User: The target is dihydroneopterin aldolase from Roseimicrobium: MSGDEIHILGLEMPVRIGVPEAERAAWQTVSADITVTLACAFDKMHDELSDTLDYERAANEATALAASRPRQLLETLAADLVGHFLQDERVRAVEVLLRKRILPHTDAVAVRMRRERPGTR

The starting nanobody, numbered sequentially along its chain, is: QVQLVESGGGLVQAGASLRLSCAASGSSGITFIIILGWYRQAPGKQRELVAAILPVIDLINYADSVKGRFTISRDRAKNMVYLQMNSLKPEDTAVYYCNFVYFSRGRWRESWGQGTQVTVSS

Folding the sequences together gives this model.
Amino acid sequence: MSGDEIHILGLEMPVRIGVPEAERAAWQTVSADITVTLACAFDKMHDELSDTLDYERAANEATALAASRPRQLLETLAADLVGHFLQDERVRAVEVLLRKRILPHTDAVAVRMRRERPGTR
Amino acid sequence: QVQLVESGGGLVQAGASLRLSCAASGSSGITFIIILGWYRQAPGKQRELVAAILPVIDLINYADSVKGRFTISRDRAKNMVYLQMNSLKPEDTAVYYCNFVYFSRGRWRESWGQGTQVTVSS
């Protein structure tokens, strides 16, 4: 099983997020690093878009999902994104790292979630 | 920036229909629109979502209070967004605002229209 990885780095997403209602009422930006491992190793592909993840579509769909509803927790957004990527049967594993600047004295508060698809049946 | 102008509001009787229109115009440089929709605000209340389209994932969200009565749609060629409002109730009385969230010139931006008044009398 290959460890080949596809990275979408620094994806800026518009979100409405926070425990207080006032915070959730306004659009904010959250940055995502998304790492995808496909079942197919890179050297087994045939130079066709259908062999791999459509990076542009994947990034745009992740952004739309993040924008689709208010959420209280970054953890909830991470779980929604992970679940979205795992709907693609070709995805063996996905990791999502979300960053949000919450405090003026930090660069960010971050959550990381990784999930792997169970073995093939 | 995208400029939004709403139209189609007015005073109607309960049970009537109205169709709101939102005309979008503005600067070039929009890469894509992630969400477009309608919000409303009654006097003394918070602005609330009525309906939204997320074109990238073909998702349409409606507030529970309007499901089955209101329909949001888009005419991409004319840069128009519509809200068909059927079976109007006095509780639908509000200023209705069009809203776009979009990526332009390297960042996420939001535009609002000035609003159109809808008044439903009993």

Reply: Every structure and binding outcome here is a prediction, with no measured affinity behind it.

User: What happens with Leu54→Tyr and Trp108→Thr in the nanobody?

Reply: Predicted affinity falls sharply, so the starting sequence remains the best design so far. Leu54 in CDR2 originally rests on the target's helical Ala64, Ala67 and Ser68. Trp108 in CDR3 lies against target Glu12, Pro14 and Thr63 and hydrogen-bonds to the Glu12 backbone. The variant has no reliable pose. Tyrosine may crowd the helix and threonine may cover too little surface, but their effects cannot be separated.

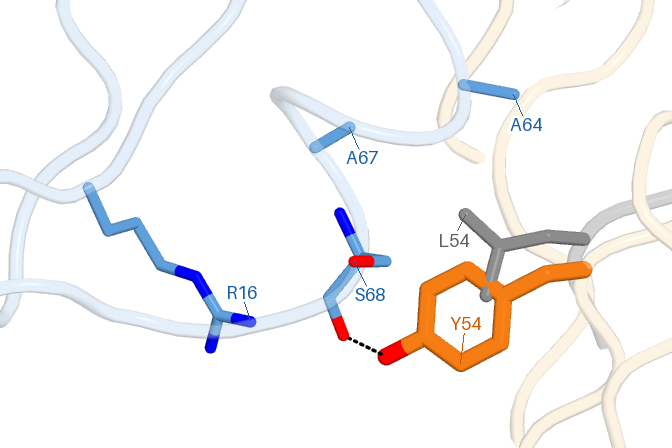
Leu54→Tyr is shown with the old side chain gray, the new one orange, and target Arg16, Ala64, Ala67 and Ser68 blue. Here and below, any dashes link polar atoms that lie close in one sampled model; the text follows the consensus of the predictions, so the two can differ.

User: What about Ile35→Leu in CDR1?

Reply: It is inferior by the score and is dropped. Either side chain touches target Trp27, but that ring's hydrogen bond switches from binder Glu110 to Asn99, while binder Gln46 reaches target Glu21 and Ala22. The altered branching may shift the fit around this loop.

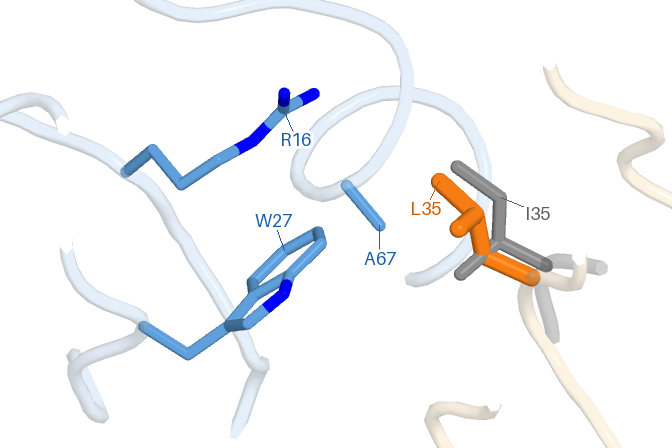
Ile35→Leu is shown with target Arg16, Trp27 and Ala67.

User: And Phe32→Tyr with Glu110→Arg?

Reply: The pair is computed to be strongly unfavorable. Phe32 in CDR1 only grazes target Asn60, whereas Glu110 in CDR3 lies against target Trp27 and hydrogen-bonds to it. Arginine cannot accept that bond, which might matter, but the variant cannot be placed confidently and neither substitution is isolated.

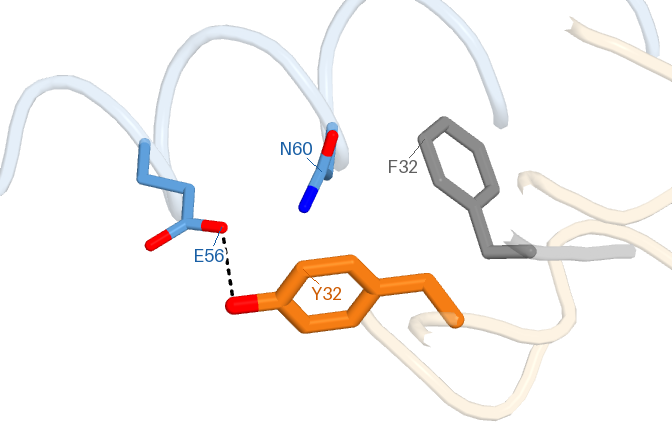
Phe32→Tyr appears beside target Glu56 and Asn60.

User: How does Leu54→Tyr do with Ile57→Asp?

Reply: Predicted affinity falls steeply, and no dependable pose emerges. Ile57 in CDR2 normally contacts target Glu61 and Ala64, on the same helix that binder Leu54 touches. Added bulk at one position or added charge at the other could be responsible.

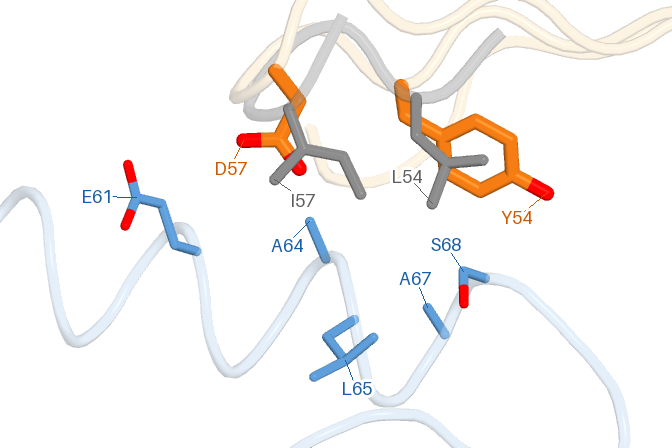
Leu54→Tyr and Ile57→Asp are drawn with target Glu61, Ala64, Leu65, Ala67 and Ser68.

User: What does Ile57→Glu do alone?

Reply: It is far inferior by the score, and its binding geometry is uncertain. Isoleucine offers a nonpolar surface to target Glu61 and Ala64. A carboxylate there would probably repel that glutamate and be costly to remove from water.

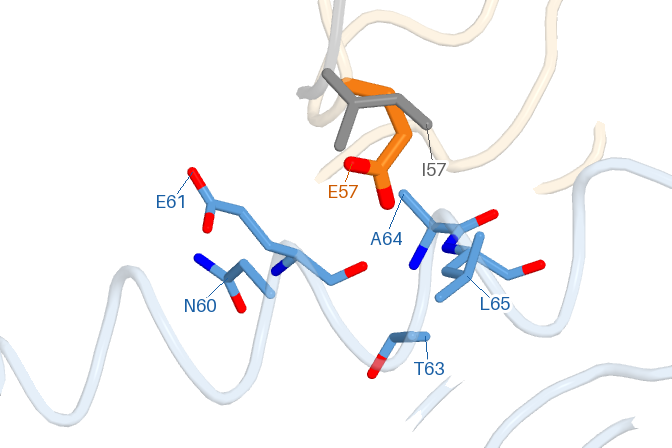
Ile57→Glu, laid onto the earlier design's pose, is shown with target Asn60, Glu61, Thr63, Ala64 and Leu65.

User: And Asp58→Gly?

Reply: Predicted affinity is essentially unchanged, and the substitution is not adopted. Neither residue at this CDR2 position keeps a steady contact with the target, so there may be little to lose.

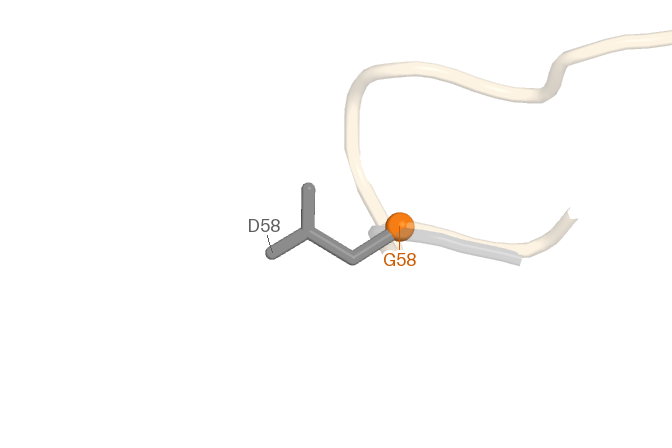
Asp58→Gly is shown with no target residue near enough to draw.

User: How about Leu54→Ile?

Reply: This is computed to be unfavorable. Isoleucine keeps the contacts with target Ala64 and Ser68 but loses Ala67. Branching closer to the backbone seems to suit this helix less well, despite similar hydrophobicity.

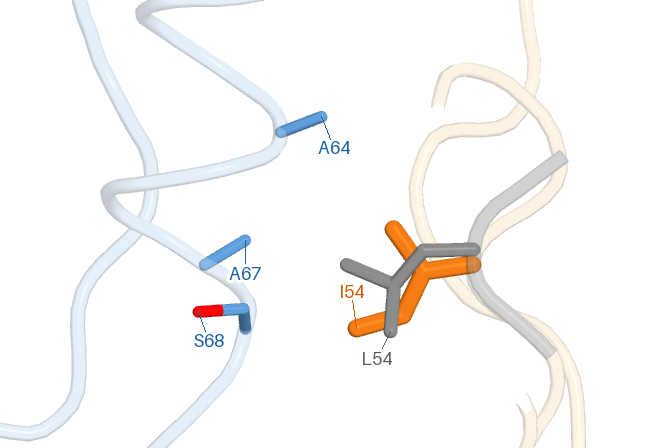
Leu54→Ile appears with target Ala64, Ala67 and Ser68.

User: What comes of Val56→Phe in CDR2?

Reply: The variant is about level by the score, so valine stays. Valine touches target Asn60, Glu61 and Ala64, while phenylalanine touches only Asn60. A larger nonpolar group is apparently tolerated without adding anything.

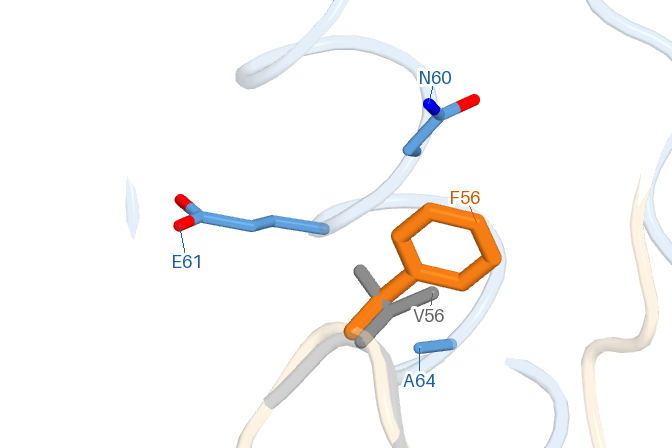
Val56→Phe is drawn beside target Asn60, Glu61 and Ala64.

User: And Ile57→Asp by itself?

Reply: Predicted affinity falls a long way, with no trustworthy pose. Both acidic replacements now fare badly, supporting the inference that the patch at target Glu61 and Ala64 disfavors negative charge. This substitution could also account for the loss when paired with Leu54→Tyr, leaving tyrosine's own effect unknown.

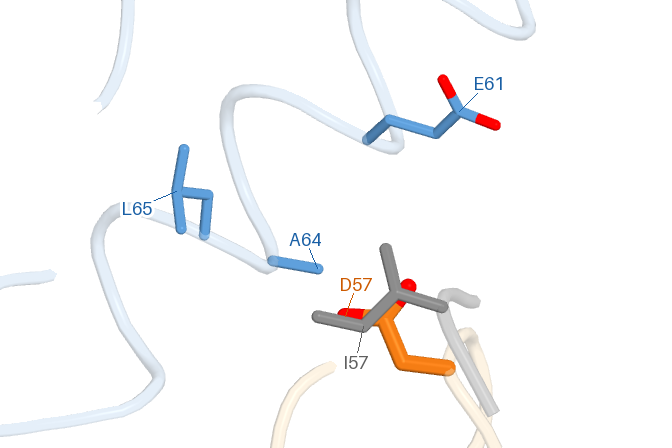
Ile57→Asp is shown near target Glu61, Ala64 and Leu65.

User: What about Phe32→Ile?

Reply: It is computed to be roughly neutral and is not kept. Both side chains merely brush target Asn60, and binder Val101 loses contact with target Pro14 at no evident cost. The aromatic ring appears dispensable.

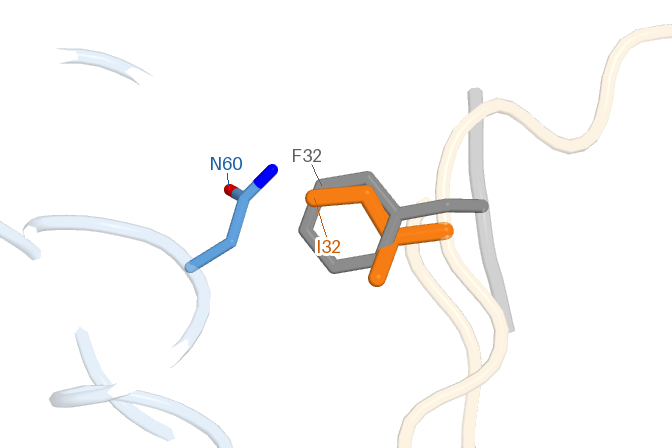
Phe32→Ile appears next to target Asn60.

User: How do Phe32→Leu and Val101→Thr fare together?

Reply: They are inferior by the score. Leu32 settles against target Asn60, but Thr101 in CDR3 only skims target Pro14, where valine contacts both Pro14 and Trp27. Binder Ile34 and Glu110 also lose their packing against target Ala67 and Trp27, respectively. A hydroxyl may suit the proline and tryptophan rings poorly, though either substitution could contribute.

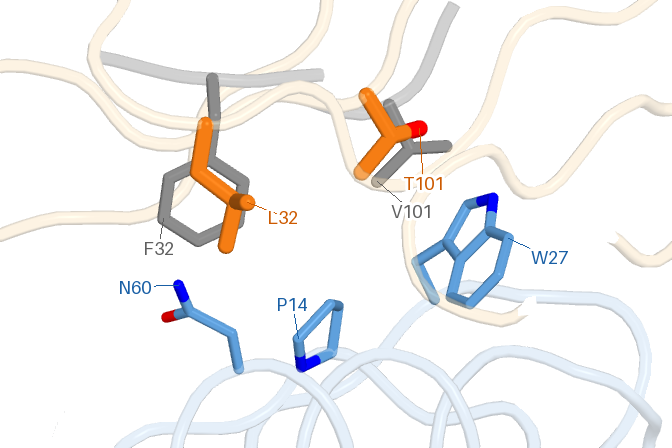
Val101→Thr and Phe32→Leu are shown with target Pro14, Trp27 and Asn60.

User: And Leu36→Ile in CDR1?

Reply: Predicted affinity falls. Neither residue steadily touches the target, so direct contacts do not explain it. Binder Ile34 loses target Ala67, which hints at an indirect change in loop shape.

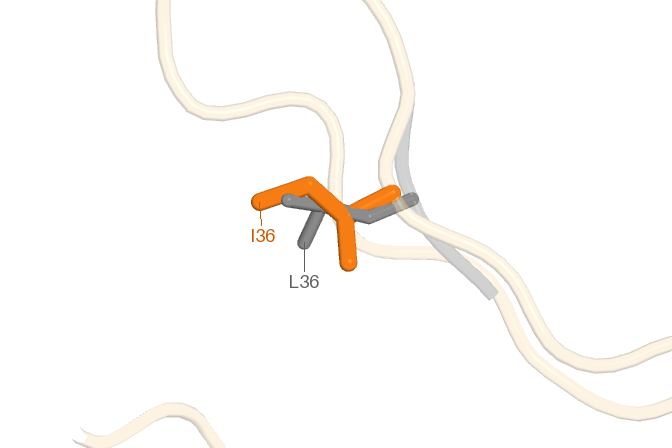
Leu36→Ile is drawn with no target residue in range.

User: What does Leu59→Tyr do in CDR2?

Reply: The substitution is computed to be unfavorable. Leucine makes glancing contact with target Ser68, and tyrosine has no lasting partner. So small a difference hardly explains the result.

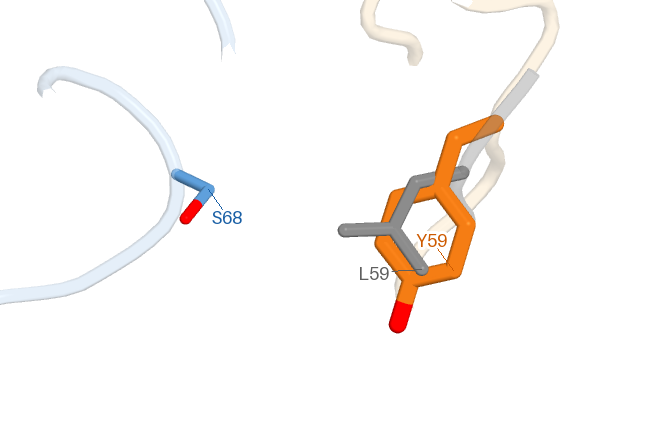
Leu59→Tyr is shown near target Ser68.

User: How about Val56→Asn?

Reply: Predicted affinity falls heavily. Valine's fit against target Asn60, Glu61 and Ala64 gives way to an uncertain pose. Since the larger phenylalanine is tolerated, polarity is a likelier cause than size.

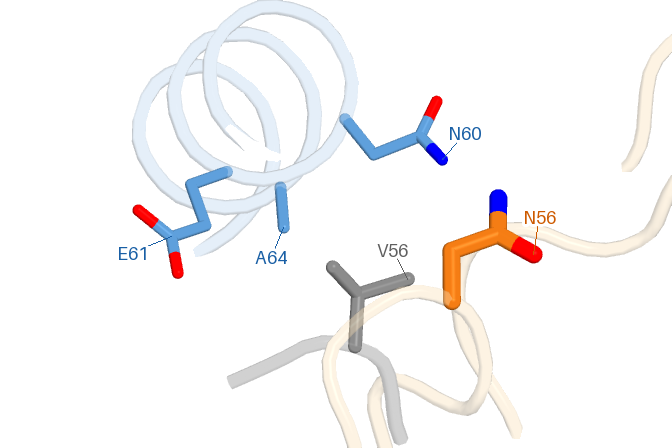
Val56→Asn appears with target Asn60, Glu61 and Ala64.

User: And the binder's Asn61→Thr?

Reply: It roughly ties by the score, and asparagine stays. Threonine gives up the hydrogen bond from this CDR2 position to the backbone of target Ser68 and finds no replacement. That bond seems to contribute little, perhaps because water can take its place.

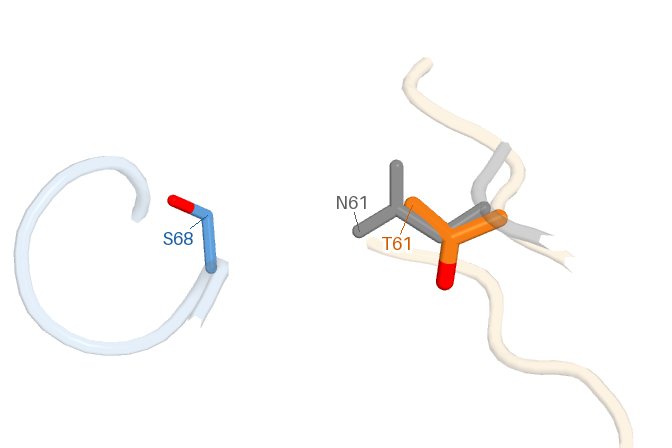
Asn61→Thr is drawn with target Ser68.

User: What happens with Phe32→Trp?

Reply: The variant is inferior by the score. Tryptophan presses against target Asn60 and Thr63, where phenylalanine scarcely reaches Asn60. The added contact does not explain the loss, although accommodating the larger ring may carry a cost.

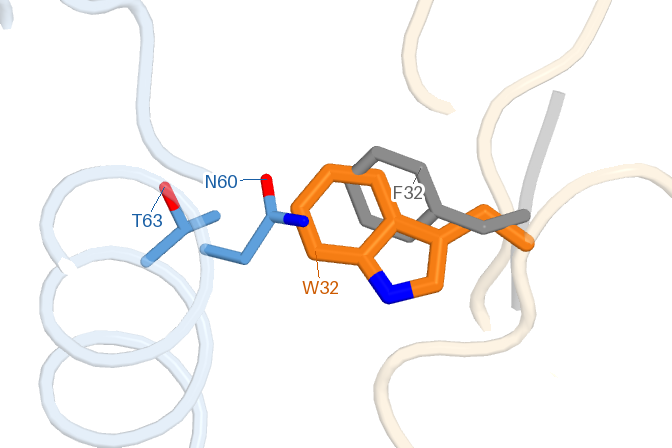
Phe32→Trp is shown beside target Asn60 and Thr63.

User: What about Thr31→Asp with Asp58→Gly?

Reply: Predicted affinity rises, making this the best design so far, and both substitutions carry forward. Neither position has a steady target contact before or after. Elsewhere, binder Ile34 trades target Ala64 and Ala67 for Pro14, and framework Tyr39 and Gln46 gain packing against target Arg16 and Glu21, respectively. Binder Trp108 loses its hydrogen bond to the backbone of target Glu12.

The benefit therefore looks indirect. Asp58→Gly alone is neutral, which points to Asp31 in CDR1 or to the combination.

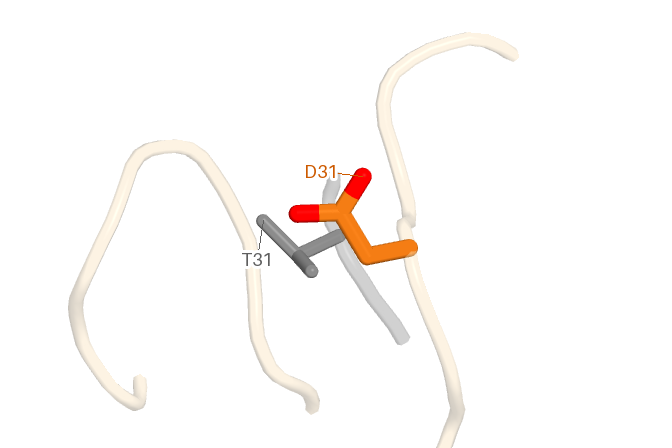
Thr31→Asp is shown with no target residue close enough to include.

User: And Val101→Leu on that background?

Reply: It is superior by the score and is kept. Leucine contacts target Pro14 and Trp27 as valine does, and its longer nonpolar side chain may fill the space more fully. Binder Phe32 gains contact with target Thr63, and binder Glu110 makes a hydrogen bond to target Trp27. Meanwhile, the framework contacts with target Arg16 and Glu21 disappear, including binder Tyr39's hydrogen bond, suggesting they are not essential.

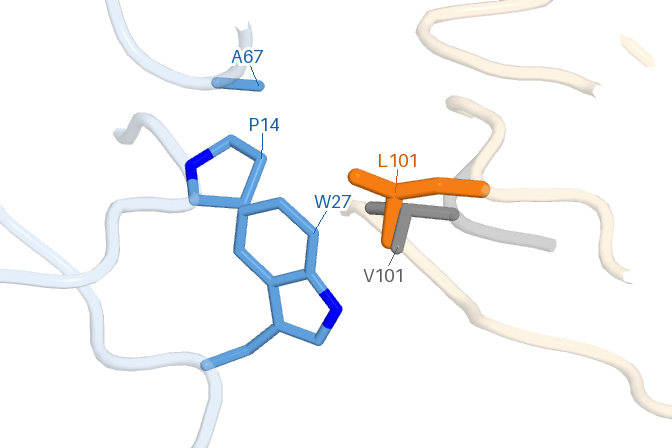
Val101→Leu appears with target Pro14, Trp27 and Ala67.

User: Which design is best overall?

Reply: The one carrying Thr31→Asp, Asp58→Gly and Val101→Leu. Its predicted affinity is far above the starting design's, and its interface is modelled with confidence.

Its sequence is: QVQLVESGGGLVQAGASLRLSCAASGSSGIDFIIILGWYRQAPGKQRELVAAILPVIGLINYADSVKGRFTISRDRAKNMVYLQMNSLKPEDTAVYYCNFLYFSRGRWRESWGQGTQVTVSS

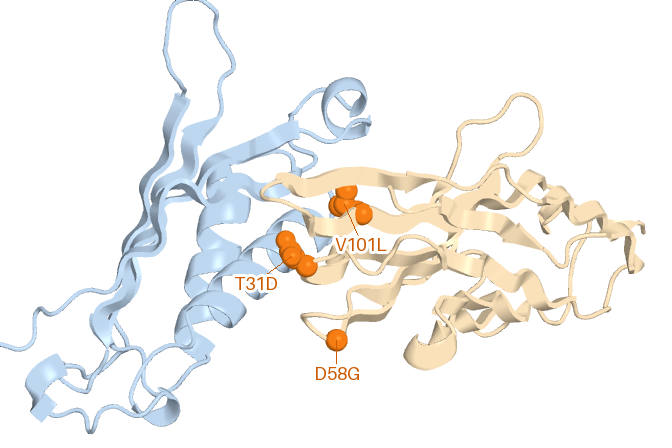
The whole final complex shows the target in pale blue, the binder in pale orange, and side chains that differ from the start as orange spheres.

User: What does this target want from a binder?

Reply: The predictions favor nonpolar coverage of two patches. On the target helix, binder Val56 meets Asn60 and Glu61, binder Ile57 meets Glu61 and Ala64, and binder Leu54 meets Ser68. Binder Phe32 lies against the same helix at Asn60 and Thr63. Position 56 accepts valine or phenylalanine, and position 32 phenylalanine or isoleucine, while position 54 prefers leucine to isoleucine.

At the other patch, target Pro14 and Trp27 are covered by binder Leu101 and Trp108, with leucine preferred to valine at 101. Binder Ile34 and Ile35 bridge the two patches. Hydrogen bonds join binder Trp108 to target Thr29 and binder Glu110 to target Trp27, suggesting a large aromatic at 108 and an acceptor at 110, though neither position is changed alone.

The predictions most strongly disfavor acidic residues at binder position 57 and asparagine at 56. They also disfavor tryptophan at 32, tyrosine at 59, and swaps between leucine and isoleucine at 35, 36 and 54, so shape appears to matter alongside hydrophobicity. Outside the direct contacts, they favor keeping Asp31 together with Gly58.